Student: The target is the LTD domain of the Caenorhabditis elegans intermediate filament protein ifb-1.

Target sequence: TKTTFQRSAKGNVTISECDPNGKFIKLENSHRNKDENVGEHKIRRKLDGRREIVYSIPANVVIKPGKNLTIYARDQGGINNPPESLVFDGENTWGIGANVVTSLVNKDGEERATHTQKT

Starting minibinder: SSPEEQREYRNMLKETLREVNKEIKEADPETRKRLKKARKRIKRMIKAPEITPKAFKVIRRILKEAGSYYSFEFEFQDN

Here is the predicted structure of the unmutated complex.
Amino acid sequence: TKTTFQRSAKGNVTISECDPNGKFIKLENSHRNKDENVGEHKIRRKLDGRREIVYSIPANVVIKPGKNLTIYARDQGGINNPPESLVFDGENTWGIGANVVTSLVNKDGEERATHTQKT
Amino acid sequence: SSPEEQREYRNMLKETLREVNKEIKEADPETRKRLKKARKRIKRMIKAPEITPKAFKVIRRILKEAGSYYSFEFEFQDN
């Protein structure tokens, strides 16, 4: 069985990891010295083309250079401690699937980063 | 590689070029010149009869050197 991973970004914030067990999604600021504000961005995660999970990041969440933000599903061991961590309280999983697309969308609706898994 | 993998590779390259074209439209004259040069190199690489994962690493480097804000990464995993 072949699994492919594709990641892309328009700017310095990437979706660096989507936990294979659906526990968390990790955003990373890859810039050496520039802050990146991801406040009010949305995480959209589409599983096998049939189900979509949407989470809105609180206002004023700034990821410092070289740091990341981990967004846990409910009850997966995370805490709300921005900008290091947040909890998506809507479900106890980000889900798993064979064809999974996760995107970071700014408040103007522009897709800023994607992470695609295809099995 | 399989025909399906080649189709996926070519789709990703189409998306990459689409994003580069958008960036070219918005860029200042100096950055635009570098991006157009990078785009030309990428288009030449796409003409290869078979696209490999190594080509994506080269294209990523070309875009970074040109100062593109668009980045991507691609990998395969056999299970």

Tutor: All structures and binding outcomes here are computed predictions, not measurements.

Student: For the first trial, describe how the E5Q+K22W variant binds compared with the start.

Tutor: It probably binds more weakly, by prediction. Both edits remove charges from the binder's first helix, but neither design settles reliably on the target, so contacts cannot explain the result. The start remains the running best.

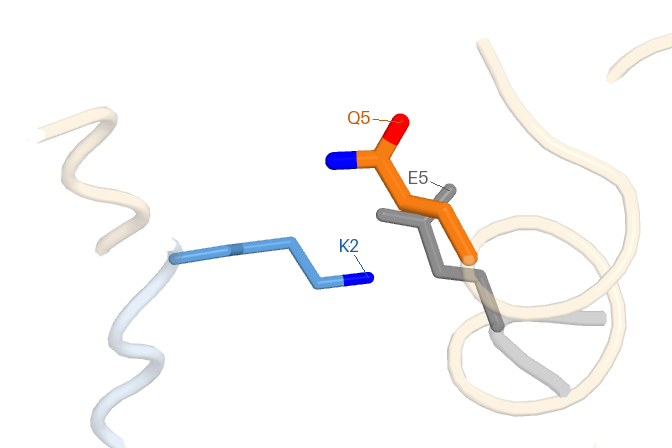
E5Q beside target K2, with the old side chain gray, the new one orange and target residues blue. Only one of the repeated predictions is pictured each time, with dashes for its possible hydrogen bonds; a bond that most other predictions lack is treated as absent in the text.

Student: Is Y69W something I'd regret ordering?

Tutor: Probably; predicted binding gets worse. The edit enlarges an aromatic side chain in a binder loop, but with the placement still uncertain, the cause is unclear.

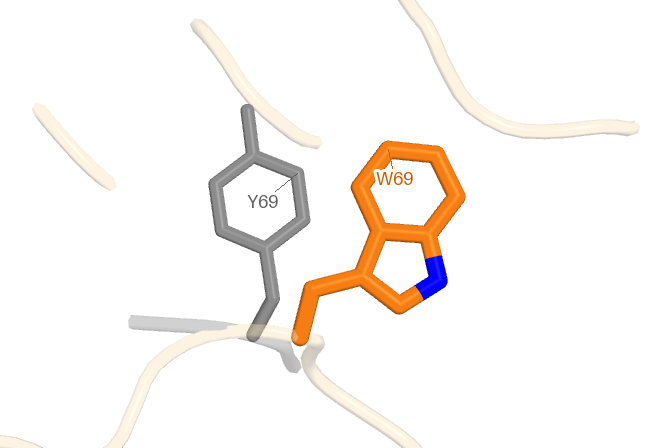
Y69W, with the old binder laid onto the new pose and no target residue near enough to draw.

Student: What would you expect E73F to do to binding?

Tutor: Probably strengthen it slightly, and the model now places the binder with confidence. F73, on the binder's strand, forms a backbone hydrogen bond with target R7 and rests against it. An aromatic ring may suit arginine's long, flat-tipped side chain. E73F carries forward.

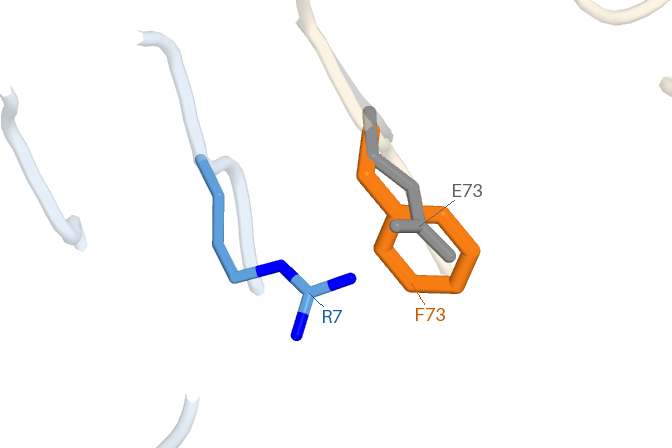
E73F beside target R7.

Student: Is the S71H variant stronger or weaker than the running best?

Tutor: Neither; predicted binding is about equal. On the strand, histidine keeps serine's backbone pairing with target A9 and adds a hydrogen bond to target G11's backbone. However, binder Y69 loses its own bond to G11, and binder E19 its salt bridge with target K10, so gains and losses may cancel. S71 stays.

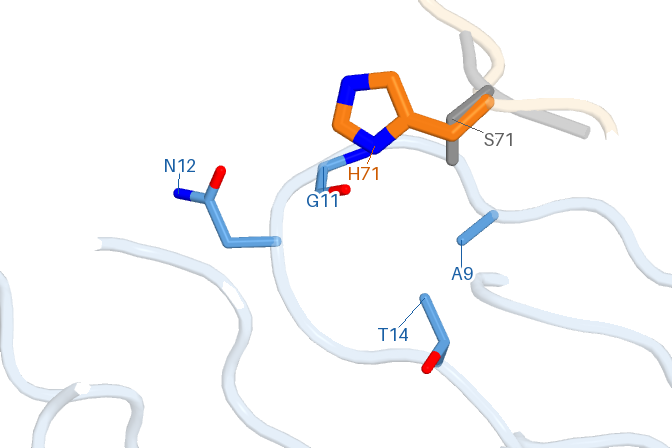
S71H among target A9, G11, N12 and T14.

Student: Does the R7E+E8I+S71R variant bind less well than the running best?

Tutor: No, it is predicted to bind better, and all three edits carry forward. In the helix, binder position 7 makes no lasting contact either way, while I8 lies against target K2 where glutamate only grazed target K118. R71 keeps the strand pairing and adds hydrogen bonds to target S30 and the G11 backbone. The credit cannot be divided.

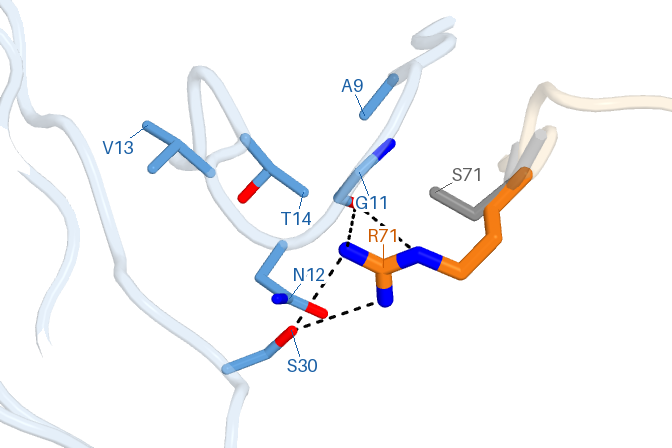
S71R with target residues including A9, G11 and S30.

Student: If the running best acquires M12A+R71Y, which way does binding move?

Tutor: Downward, the model says. Alanine keeps the backbone hydrogen bond to target Q6 but loses methionine's packing against target T4. Tyrosine keeps the strand pairing but drops arginine's bonds to target G11 and S30. Either loss could contribute, and neither edit is kept.

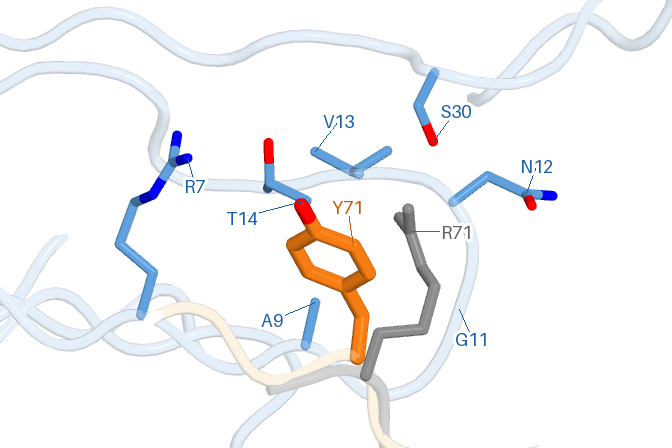
R71Y with target residues including A9, G11 and S30.

Student: How does the I8Y+E15H+D78Q variant compare with the running best?

Tutor: It is predicted to bind far more weakly. Beforehand, binder I8 and E15 lie against target K2 and Q6 respectively, and binder D78 forms a salt bridge with K2. Afterward, no dependable placement remains. Added bulk or lost negative charge might be responsible.

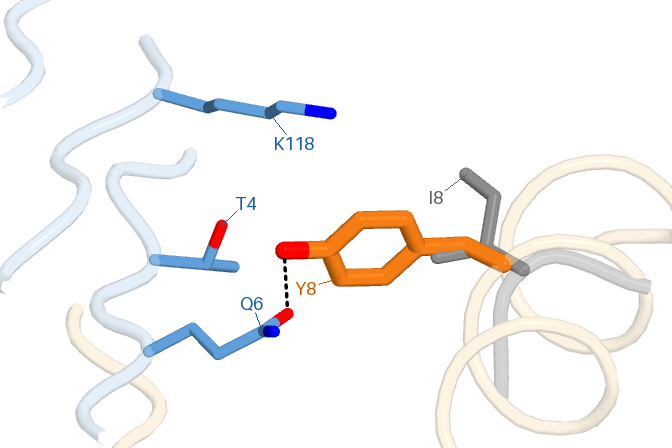
I8Y near target T4, Q6 and K118, with the old binder laid onto the new pose.

Student: Would I regret ordering Y9W+M12N+F73S?

Tutor: Perhaps a little; predicted binding is slightly worse. Binder position 9 hardly engages the target either way. N12 only brushes target T4 and Q6, which methionine contacts steadily. S73 keeps its backbone bond but gives up the ring's packing against target R7 and T14. Thinner packing may explain the dip.

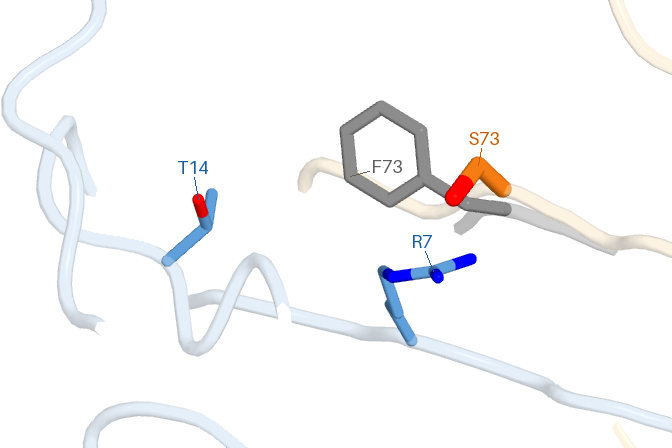
F73S beside target R7 and T14.

Student: What, if anything, should F72H+F73E do to binding strength?

Tutor: It is expected to strengthen it, and both edits carry forward. H72 has less contact with target S8 than phenylalanine does. E73 keeps its pairing and packing with target R7 but leaves T14, while binder Q77 gains packing against target T3. Glutamate may suit the nearby positive arginine, but it ranked slightly below phenylalanine when compared alone, so the gain is not well explained.

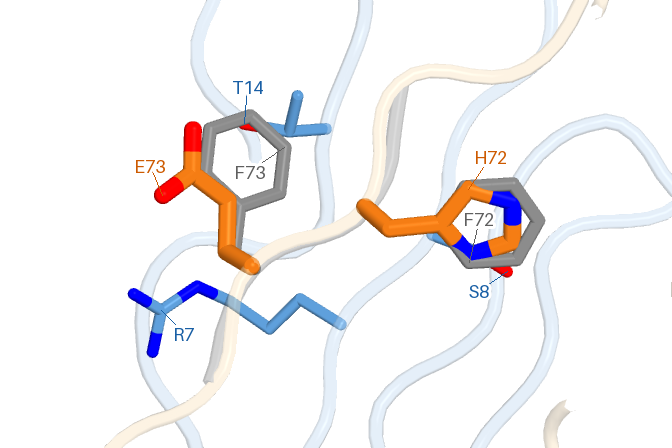
F72H+F73E beside target R7, S8 and T14.

Student: Which describes the M12A+Q77K variant, stronger or weaker?

Tutor: Weaker than the running best, in the prediction. Alanine again loses contact with target T4. Near the strand's end, K77 retains the backbone bond to target T3 and contact with F5, but not glutamine's packing against T3. The two effects cannot be separated.

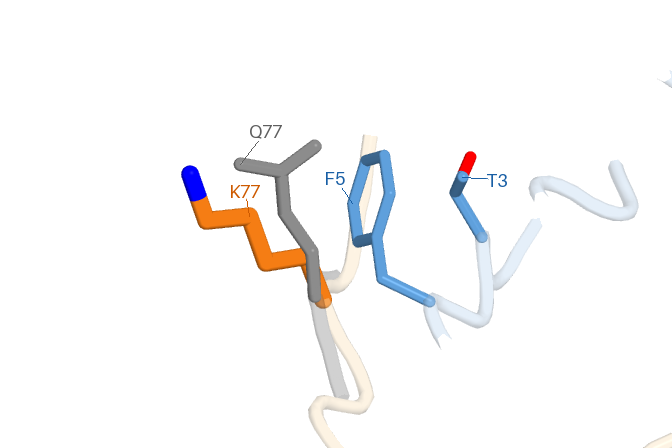
Q77K beside target T3 and F5.

Student: Does the N11E+R71Q variant bind less well?

Tutor: No, modelled binding improves, making this the running best. Binder E11 settles against target K118, which asparagine only skims, and an acidic side chain plausibly suits that lysine. Q71 keeps the bonds to target A9 and G11 but loses the one to S30. Either edit could be responsible.

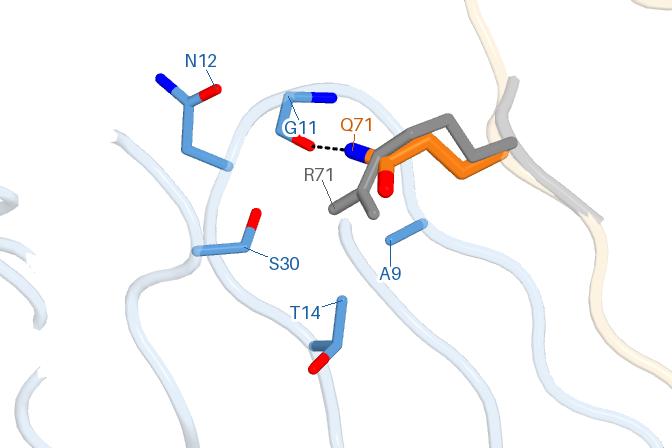
R71Q with target residues including A9, G11 and S30.

Student: Suppose the running best acquires Q71V+E75I. Where does binding go?

Tutor: Probably nowhere; the prediction stays about flat. Both strand positions keep their backbone pairing. Valine drops the bond to target G11, while isoleucine stays against target F5 and trades a salt bridge with target R7 for packing. Nonpolar contact may offset the polar losses. Neither edit is kept.

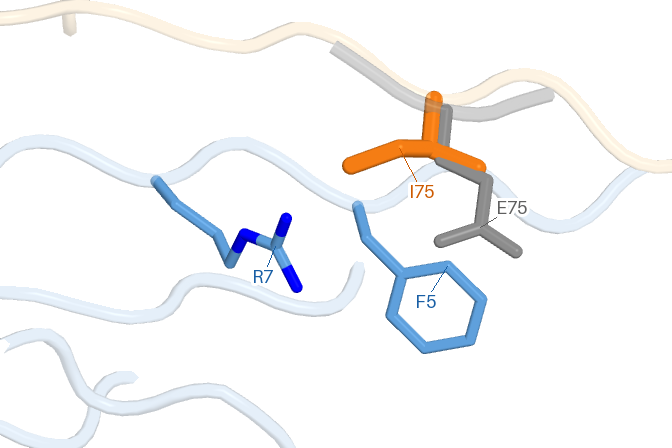
E75I beside target F5 and R7.

Student: Describe how the M12A+F74I variant binds.

Tutor: About as well as the running best, by prediction, so nothing changes. I74 lies against target Q6 as phenylalanine does. A12 loses methionine's packing against target T4 and its bond to Q6, which suggests M12 is not indispensable, despite the earlier variants containing M12A.

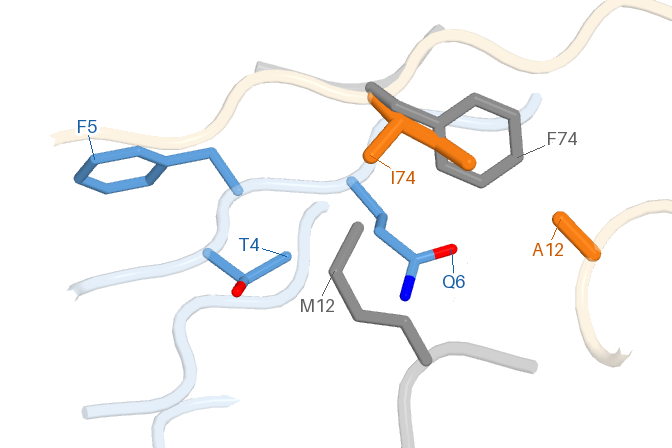
M12A+F74I beside target T4, F5 and Q6.

Student: Is K22V an order I'd regret?

Tutor: No, it improves predicted binding and carries forward. This helix position gives up a salt bridge with target E111, and valine only grazes target K10. Elsewhere, binder I8 gains contact with target K118, and binder Q71 a hydrogen bond to target S30. Removing a positive charge near K10 might help, though the contacts leave the cause open.

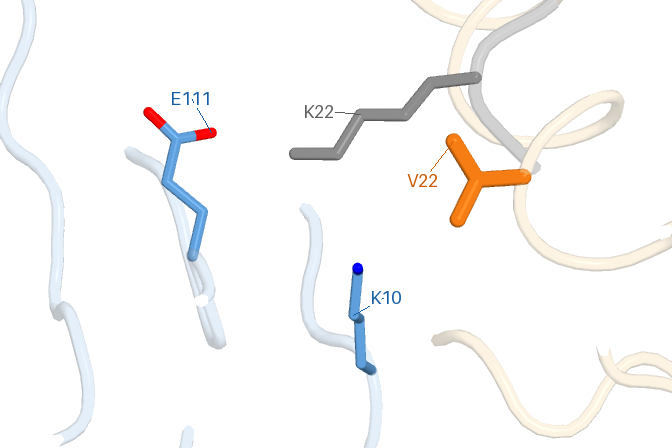
K22V beside target K10 and E111.

Student: What would you expect from Y69G+Q71S?

Tutor: Stronger predicted binding, and both edits are kept. Binder position 69 makes only glancing contact before and after. S71 retains the pairing with target A9 but loses the bonds to G11 and S30. Meanwhile, binder E11 gains packing against target K118, and binder E15 gains packing and a hydrogen bond with target T116. A more flexible loop or smaller side chains may let the helix seat better.

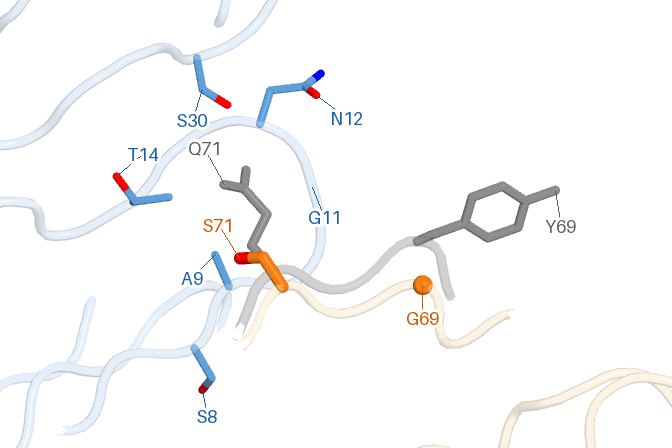
Y69G+Q71S with target residues including A9, G11 and S30.

Student: Is the Y9I+E73N variant a stronger binder or a weaker one?

Tutor: A far weaker one, as modelled, with no trustworthy placement. In the running best, Y9 just brushes target T4, while E73 pairs with and lies against target R7. Lost charge alone is an unconvincing explanation, since phenylalanine is tolerated at 73. The cause remains unresolved.

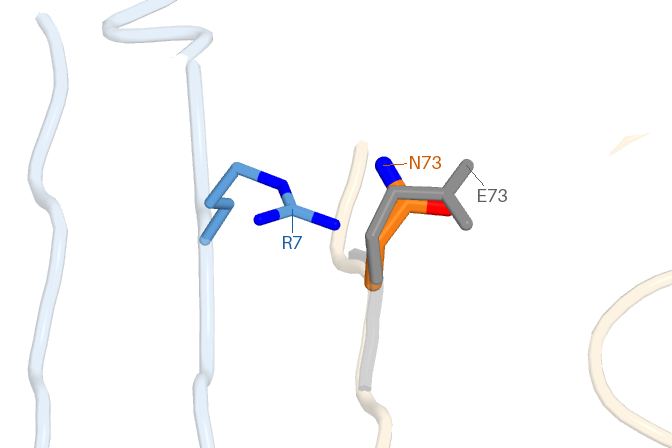
E73N beside target R7.

Student: Does the E15N+H72V variant bind less well than the running best?

Tutor: Yes, far less well in the prediction. The shorter, neutral N15 loses glutamate's contacts with target Q6 and T116, and binder I8 and E11 come away from target K118. Binder position 72 has little contact either way. That points toward the helix, although H72V cannot be excluded.

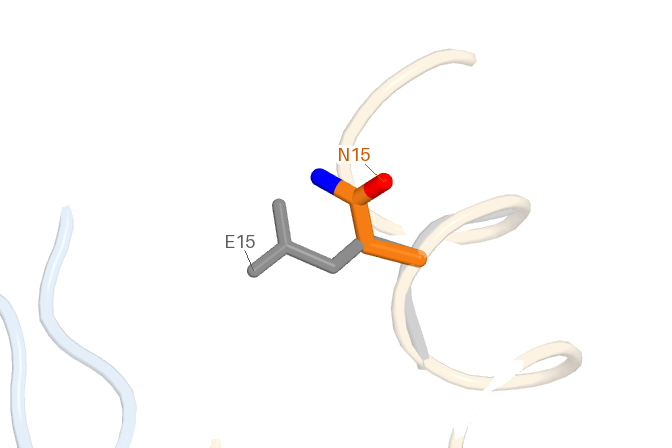
E15N, with the old binder laid onto the new pose and no target residue near enough to draw.

Student: If the running best takes on I8Q+Q77L, which way does binding move?

Tutor: Downward, by prediction. Q8 exchanges isoleucine's packing against target T4 and K118 for contact with K2 and hydrogen bonds to the K2 and K118 backbones. L77 keeps its strand pairing but stops packing against target T3, and binder E15 loses target T116. The new polar bonds apparently do not repay those losses.

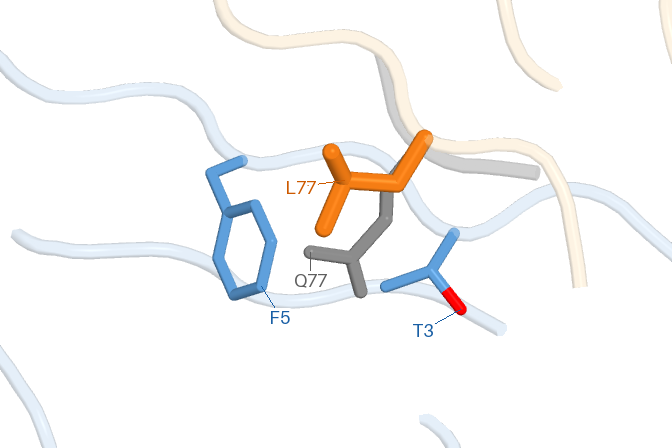
Q77L beside target T3 and F5.

Student: Which design is best overall?

Tutor: The one reached with Y69G+Q71S, predicted to bind far better than the start. It carries R7E+E8I+N11E+K22V+Y69G+F72H, with positions 71 and 73 back at their starting residues.

Final sequence: SSPEEQEIYREMLKETLREVNVEIKEADPETRKRLKKARKRIKRMIKAPEITPKAFKVIRRILKEAGSGYSHEFEFQDN

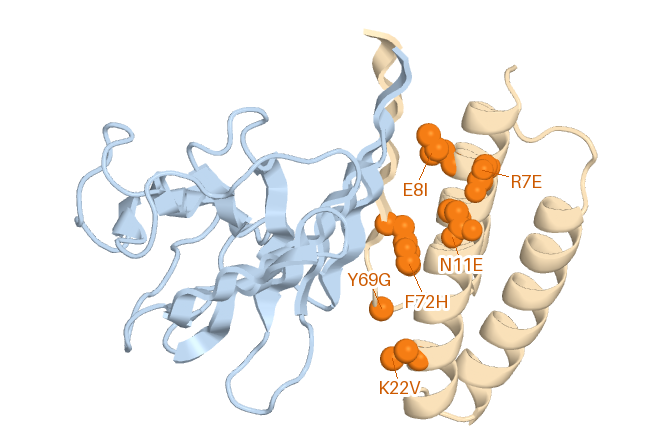
The final complex, with the target pale blue, the binder pale orange and side chains that differ from the start as orange spheres.

Student: What does this target want from a binder?

Tutor: The predictions favor a strand whose positions 71, 73, 75, 77 and 79 pair through the backbone with target A9, R7, F5, T3 and T1. Serine suffices at 71, glutamates at 73 and 75 suit target R7, and glutamine at 77 packs against target T3. Binder F74 and F76 cover target Q6 and T4.

Alongside, they favor a helix with nonpolar I8 and M12 over target T4, E11 at target K118, and E15 reaching target Q6 and T116. The binder's acidic E5 and D78 meet target K2. Valine is preferred to lysine at 22, and glycine fits at 69.

They disfavor tryptophan at 69 and, though only in combined edits, replacing I8, E15 or Q77, or pairing Y9I with E73N. Extra hydrogen bonds or salt bridges alone do not ensure better predicted binding.